# Editing a helical minibinder against a PITH domain-containing protein

The target is a PITH domain-containing protein from Coscinodiscophyceae, and the sequence shown may be a single domain of it.

Target: MANAAGGAAPPPAPDNGKKVDLSDKVEKAGCYARNESSAFPMTNLFIGDDRLGCKSDADEQLILHISFMEFVKVHSIKFTEFNRGTDPEMNPTKIHLYVNRENLGFEDCDDVDPTQTIDLTNADLKEGADPILLKYVKFQRVTSITIFIEDNAGGDITALGGLKLFGRTVATTNMNEFKKQSQ

Starting binder, 94 residues: SIVEEIEEEIARKVQRRYLRFLQENRGRGPIDEERLIRQFRRFGPELEEIVRRKFPGYDIELGLEVDPRRREVDVRYRLDGERYRFIVRLRDRQ

The predicted pose of the binder on its target:
Amino acid sequence: MANAAGGAAPPPAPDNGKKVDLSDKVEKAGCYARNESSAFPMTNLFIGDDRLGCKSDADEQLILHISFMEFVKVHSIKFTEFNRGTDPEMNPTKIHLYVNRENLGFEDCDDVDPTQTIDLTNADLKEGADPILLKYVKFQRVTSITIFIEDNAGGDITALGGLKLFGRTVATTNMNEFKKQSQ
Amino acid sequence: SIVEEIEEEIARKVQRRYLRFLQENRGRGPIDEERLIRQFRRFGPELEEIVRRKFPGYDIELGLEVDPRRREVDVRYRLDGERYRFIVRLRDRQ
């Protein structure tokens, strides 16, 4: 594959790897939530049944912290509605992502600039909808992502039936990162 | 009436935000009054937007002022140019 840019022009490569589901790289013991319902905790999101999702407790705001076993590159994120969308007012609508930040609480999310902010519609939450693309250059060496759900579609609480992150591990690209550094 | 509906929504959201603050403060000793005041000042604009969305077609402006010692939130708002004011009494349980 020839690259037409810069000094070392790599050839165009067929991208034989779509971004992969990073679920098996998640360090479950390092994941936590703030303001989760005890009846619908964050750990339900690891099961993969949208009827067993995660709900907020006191109000619509929810913090989910995802930890990874190793450095990953995160390309896209998929939020899936709770219980096949029977309560669409509980769908998140405004999300802030923070990479490699530990122990962020609600006050911290007010003070720290997010890595990326995402606005969601109910269409984005449908099971068949495409994942939301991230600003990939900002997600190149991720050990954790804090997800602050700031707002929802008008409900008193927020619910999420599924959460998936897509990308690839940094270890499989060590040689490629070394080449980028030389230019 | 619309006034009653708006005030009920405001009161409910204020109470639920207070309960969240208590939950986040659990195990941290006495309530930090300055943190509570700061939280509610930041919450005012958030609540204004929430109320605007839930009551479309009305021109709503809203401000909150918490009194931590009295466990009260003084709510001042405008609805289509008219001024309203009421007190939300904060409870430590739902």

The target site is strongly acidic. One loop presents Asp57, Asp59 and Glu60, a helix presents Phe106, Glu107, Asp110 and Asp111, and a strand and the loop after it supply Asp151 and Asp156. Target Arg34 is a positive exception. The binder meets this surface with its first two helices, both rich in arginine.

All structures and effects described here are computed predictions, untested by experiment. Each mutant carries one binder edit and is compared with the reference, meaning the best design so far.

## Histidine in place of Arg53

Binder Arg53, on helix 2, forms a salt bridge with target Asp151. With histidine in place, predicted binding is weaker than for the reference, so arginine stays.

The mutant cannot be placed reliably on the target. Histidine is shorter than arginine and mostly neutral, so it probably cannot maintain the charge pair.

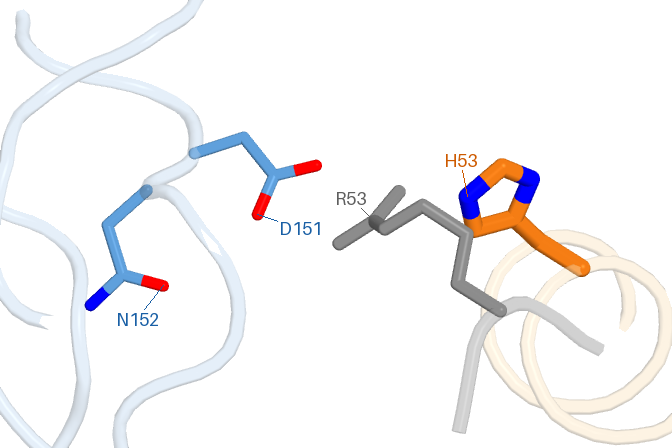
Histidine (orange) in place of binder Arg53 (gray), with target Asp151 and Asn152 in blue. These views use one predicted model apiece and draw its polar contacts as dashes; the text follows the consensus of the predictions, so the two can differ.

## Lysine in place of Arg42

Binder Arg42, on helix 2, rests against target Asp110 and forms salt bridges with it and Asp111. If the edit to lysine is made, the binder is expected to bind about equally well. The reference is unchanged.

Lysine still touches Asp110 but bridges only to Asp111, and binder Gln39 loses contact with target Glu107. Either long, positive side chain seems adequate here.

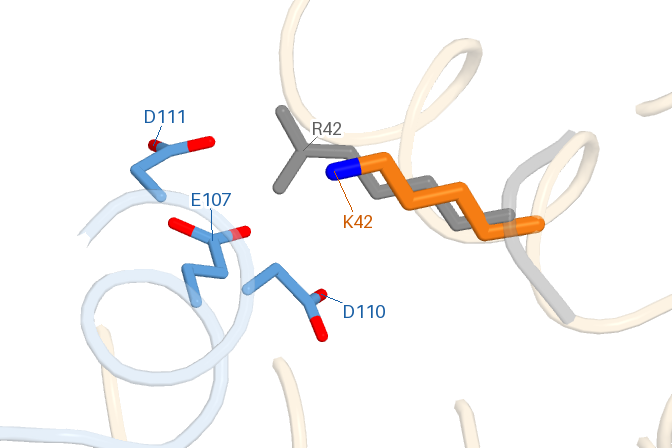
Lysine in place of binder Arg42, with target Glu107, Asp110 and Asp111.

## Histidine in place of Glu46

Binder Glu46, on helix 2, hydrogen-bonds to target Gln61 and lies near the like charge of target Asp110. If the binder is edited to carry histidine here, it is predicted to bind far more strongly. This mutant becomes the reference.

His46 hydrogen-bonds to target Glu60 and lies against Glu150 and Asp151. Binder Lys13 trades its salt bridge with Glu60 for a hydrogen bond to the backbone of target Gly155. Binder Arg16 settles against target Asp59 and Asp156 while releasing the Asp57 backbone. The gain plausibly comes both from removing a negative charge that faces an acidic surface and from adding a polar ring that fits it.

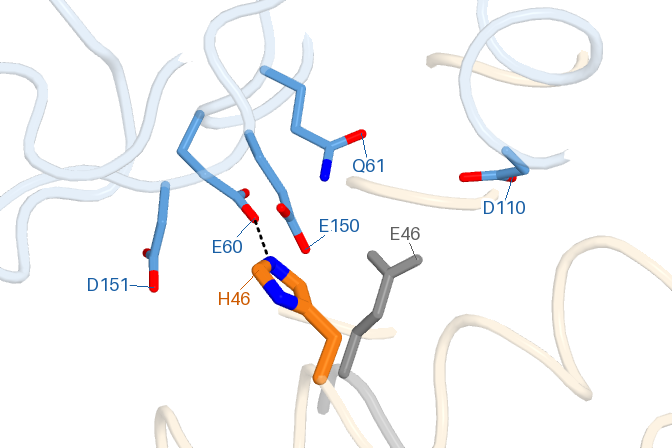
Histidine in place of binder Glu46, with target Glu60, Gln61, Asp110, Glu150 and Asp151.

## Asparagine in place of His46

Binder His46 now contacts target Glu60, Glu150 and Asp151. With asparagine in its place, modelled binding is weaker than for the reference, and histidine is kept.

Asn46 only grazes Glu150, and binder Arg17 replaces Arg20 in packing against target Gln61. Asparagine also lacks a negative charge, so the result suggests that histidine's reach and ring surface contribute something beyond neutrality.

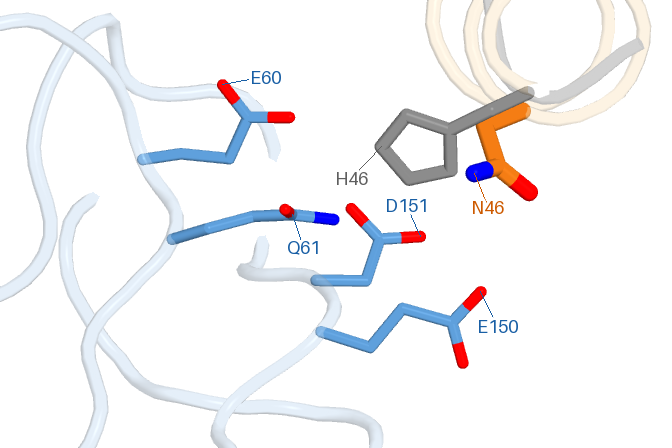
Asparagine in place of binder His46, with target Glu60, Gln61, Glu150 and Asp151.

## Arginine in place of Lys13

Binder Lys13, on helix 1, forms a salt bridge with target Asp156 and a hydrogen bond to the Gly155 backbone. If the edit to arginine is made, the binder is predicted to bind better. This mutant, which retains His46, becomes the reference.

Arg13 keeps these interactions and also reaches the backbone of target Gly154. Its broad guanidinium group can donate hydrogen bonds across a wider span than lysine's amine, which likely suits the accessible backbone of this glycine-containing loop.

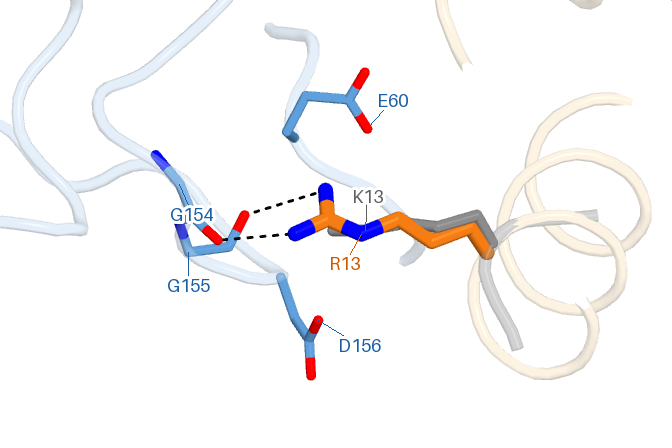
Arginine in place of binder Lys13, with target Glu60, Gly154, Gly155 and Asp156.

## Glutamate in place of Arg41

Binder Arg41, on helix 2, makes no consistent contact with the target. If the binder is given glutamate here, it is expected to bind about as strongly, and the edit is not carried forward.

Glu41 does not engage the target either. The position is probably too far from the acidic surface for a charge reversal to matter.

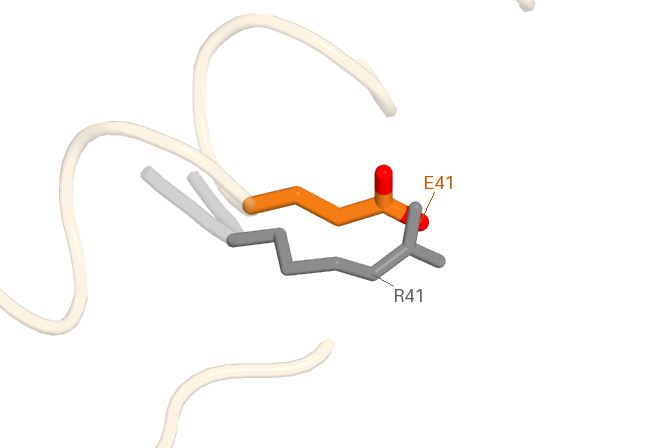
Glutamate in place of binder Arg41, with no target residue near enough to draw.

## Arginine in place of Ile50

Binder Ile50, on helix 2, lightly brushes target Glu60 and Asp151. With arginine in place, computed binding is weaker than for the reference, so isoleucine stays.

Arg50 forms salt bridges with both acids and hydrogen-bonds to target Asn152 and the backbone of Gly154 and Gly155. Binder Arg17 and Arg53 also gain hydrogen bonds. However, binder Arg13 loses its hold on the same glycines, and binder Arg12 no longer lies against target Asp156. The new arginine may compete with Arg13 for this loop, which shows why new contacts must be weighed against those they displace.

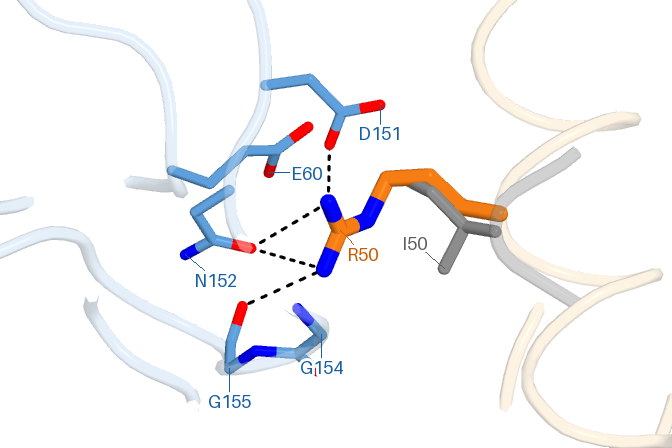
Arginine in place of binder Ile50, with target Glu60, Asp151, Asn152, Gly154 and Gly155.

## Proline in place of Arg17

Binder Arg17, within helix 1, forms salt bridges with target Asp59 and Glu60. If the edit to proline is made, the binder is predicted to bind far worse. The reference stands.

No dependable bound arrangement emerges. Proline removes the positive charge and lacks the backbone amide hydrogen that a helix needs, so both lost pairing and distortion may contribute.

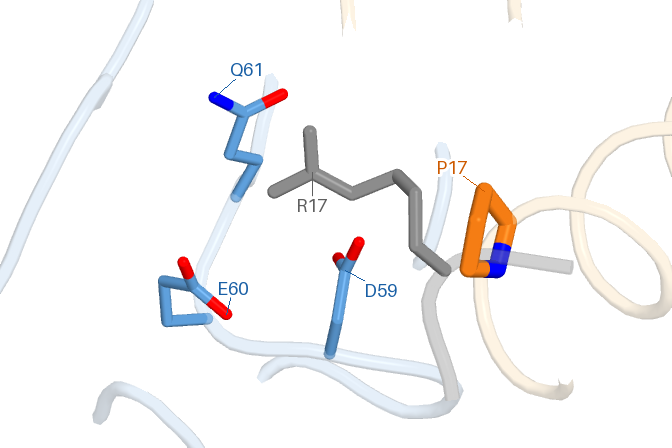
Proline in place of binder Arg17, with target Asp59, Glu60 and Gln61.

## Arginine in place of binder Asp59

The binder's own Asp59 lies in a loop and has no lasting target contact. If the binder is edited to carry arginine there, it is expected to bind about as strongly. Aspartate is retained.

Arg59 finds no partner, while binder Glu49 comes near the like charge of target Asp151. Adding positive charge away from the interface appears to offer little.

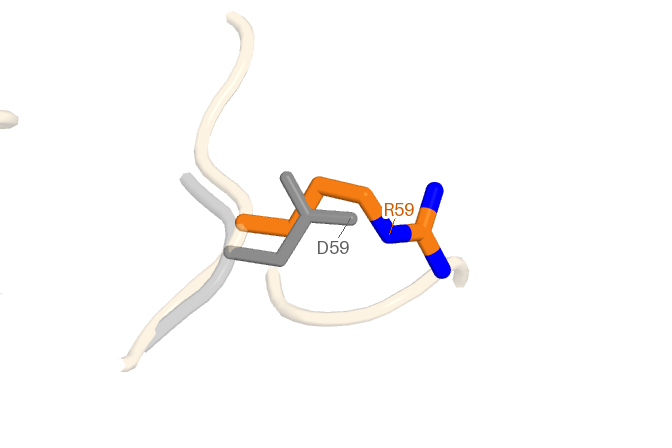
Arginine in place of binder Asp59, with no target residue near enough to draw.

## Glutamate in place of Arg17

This edit reverses the charge of binder Arg17, the partner of target Asp59 and Glu60. With glutamate in place, predicted binding is far weaker than for the reference, and arginine stays.

The mutant's position on the target is uncertain, but repulsion from the acidic loop is a likely cause. Glutamate is comfortable in helices, so this mutant and the proline mutant together point to a need for the positive side chain itself.

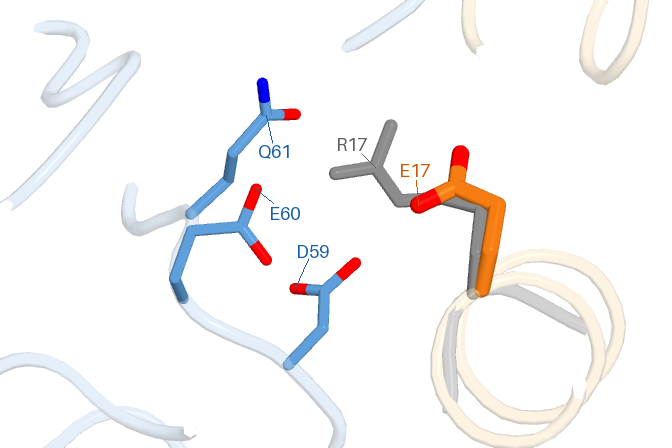
Glutamate in place of binder Arg17, overlaid on the reference pose, with target Asp59, Glu60 and Gln61.

## Arginine in place of Phe21

Binder Phe21, on helix 1, has no persistent contact with the target. If the edit to arginine is made, the binder is predicted to bind far worse, so phenylalanine is kept.

Arg21 gains a salt bridge with target Glu107, and binder Arg35 moves against that residue too. Meanwhile binder Arg12 loses its packing against target Asp156, as does Arg16 against target Asp59 and Asp156. The new pairing may draw helix 1 away from a better fit.

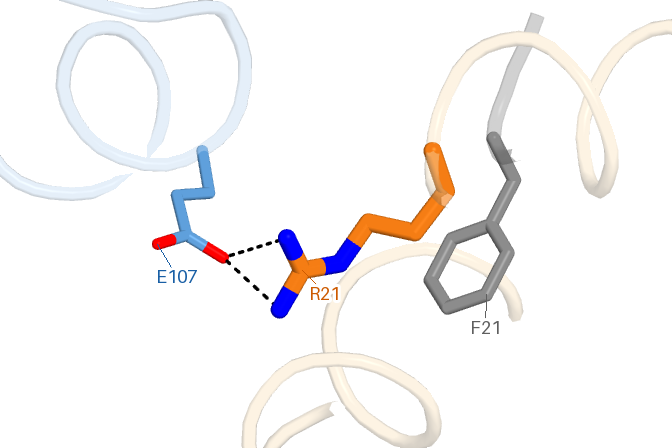
Arginine in place of binder Phe21, with target Glu107.

## Lysine in place of Glu24

Binder Glu24, on helix 1, forms a salt bridge with target Arg34 and leans on target Phe106. If the binder is given lysine here, it is expected to bind far less strongly. The reference is unchanged.

The modelled complex is too uncertain to yield contacts. Lysine would face the positive Arg34, presumably turning an attraction into a repulsion.

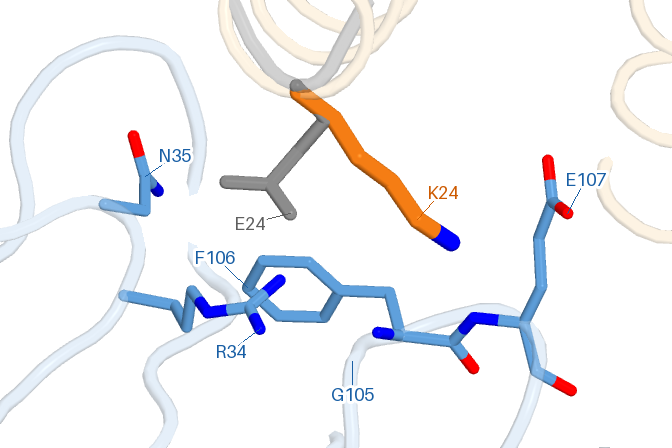
Lysine in place of binder Glu24, overlaid on the reference pose, with target Arg34, Asn35, Gly105, Phe106 and Glu107.

## Glutamate in place of Phe21

This edit puts a negative charge at binder Phe21, which has no regular target partner. With glutamate in place, predicted binding is about the same as for the reference, which keeps phenylalanine.

Glu21 likewise makes no stable target contact. The aromatic ring thus seems dispensable, and the earlier penalty more likely reflects adding arginine than removing phenylalanine.

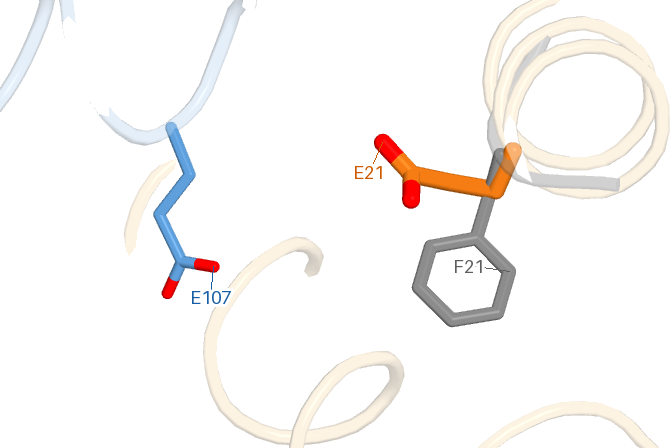
Glutamate in place of binder Phe21, with target Glu107.

## Leucine in place of Glu24

This edit puts a nonpolar side chain where binder Glu24 meets target Arg34 and Phe106. If it is made, the binder is predicted to bind worse, and glutamate stays.

Leu24 preserves the Phe106 contact but cannot form the salt bridge. Binder Gln23 also loses a hydrogen bond to target Asn35, and binder Arg16 its packing against target Asp59. Negative does best here, neutral worse and positive far worse, which suggests that pairing with Arg34 is the main role of this position.

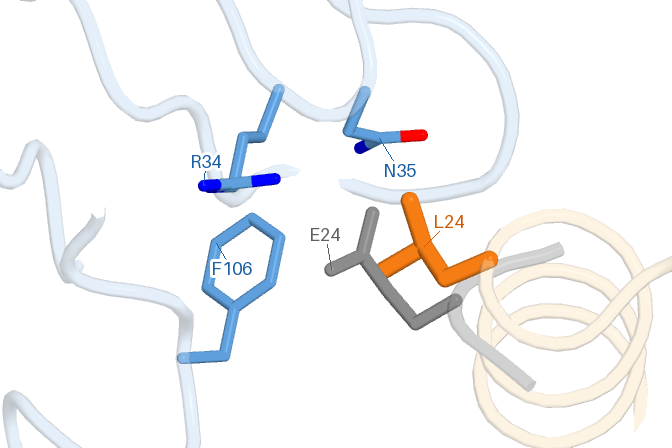
Leucine in place of binder Glu24, with target Arg34, Asn35 and Phe106.

## Methionine in place of Arg20

Binder Arg20, on helix 1, nestles among target Asn35, Ala58, Asp59, Gln61 and Phe106, with a salt bridge to Asp59 and a hydrogen bond to Gln61. If the binder is edited to carry methionine here, it is predicted to bind far less strongly. Arginine is retained.

The mutant has no well-defined placement on the target. Methionine is long and flexible but offers neither a charge nor a side-chain hydrogen-bond donor, so packing alone is probably insufficient here.

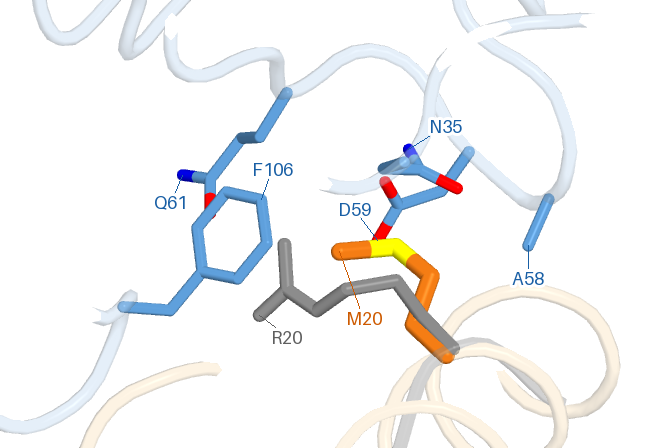
Methionine in place of binder Arg20, overlaid on the reference pose, with target Asn35, Ala58, Asp59, Gln61 and Phe106.

## The resulting design and what the target favors

The best design carries histidine in place of Glu46 and arginine in place of Lys13. It is predicted to bind far better than the starting binder, and its interface is modelled with confidence.

Final binder: SIVEEIEEEIARRVQRRYLRFLQENRGRGPIDEERLIRQFRRFGPHLEEIVRRKFPGYDIELGLEVDPRRREVDVRYRLDGERYRFIVRLRDRQ

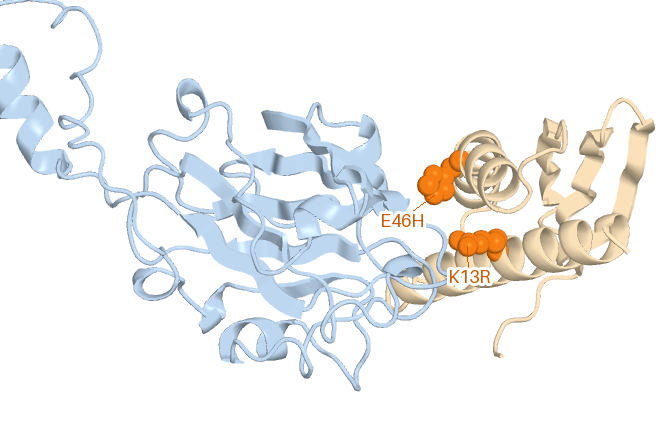
The final complex, with the target pale blue, the binder pale orange, and binder Arg13 and His46 as orange spheres.

The predictions favor charges matched to local partners. On binder helix 1, they favor Arg17 and Arg20 against the target loop containing Asp59 and Glu60, Arg13 against target Gly154 to Asp156, and an acidic Glu24 opposite target Arg34. Binder Arg12, Arg16 and Arg35 also line the interface, though no mutant tests them.

On helix 2, the predictions favor histidine at position 46, beside target Glu60, Glu150 and Asp151, and arginine at position 53 to reach Asp151. Position 42 accepts arginine or lysine opposite target Asp110 and Asp111.

They disfavor acids at binder positions 17 and 46, proline at 17, lysine at 24, and uncharged replacements at 20, 24 and 53. They also disfavor adding arginine simply because the target is acidic. Away from the site it changes little, and at positions 21 and 50 its new salt bridges come with lost contacts elsewhere and weaker predicted binding.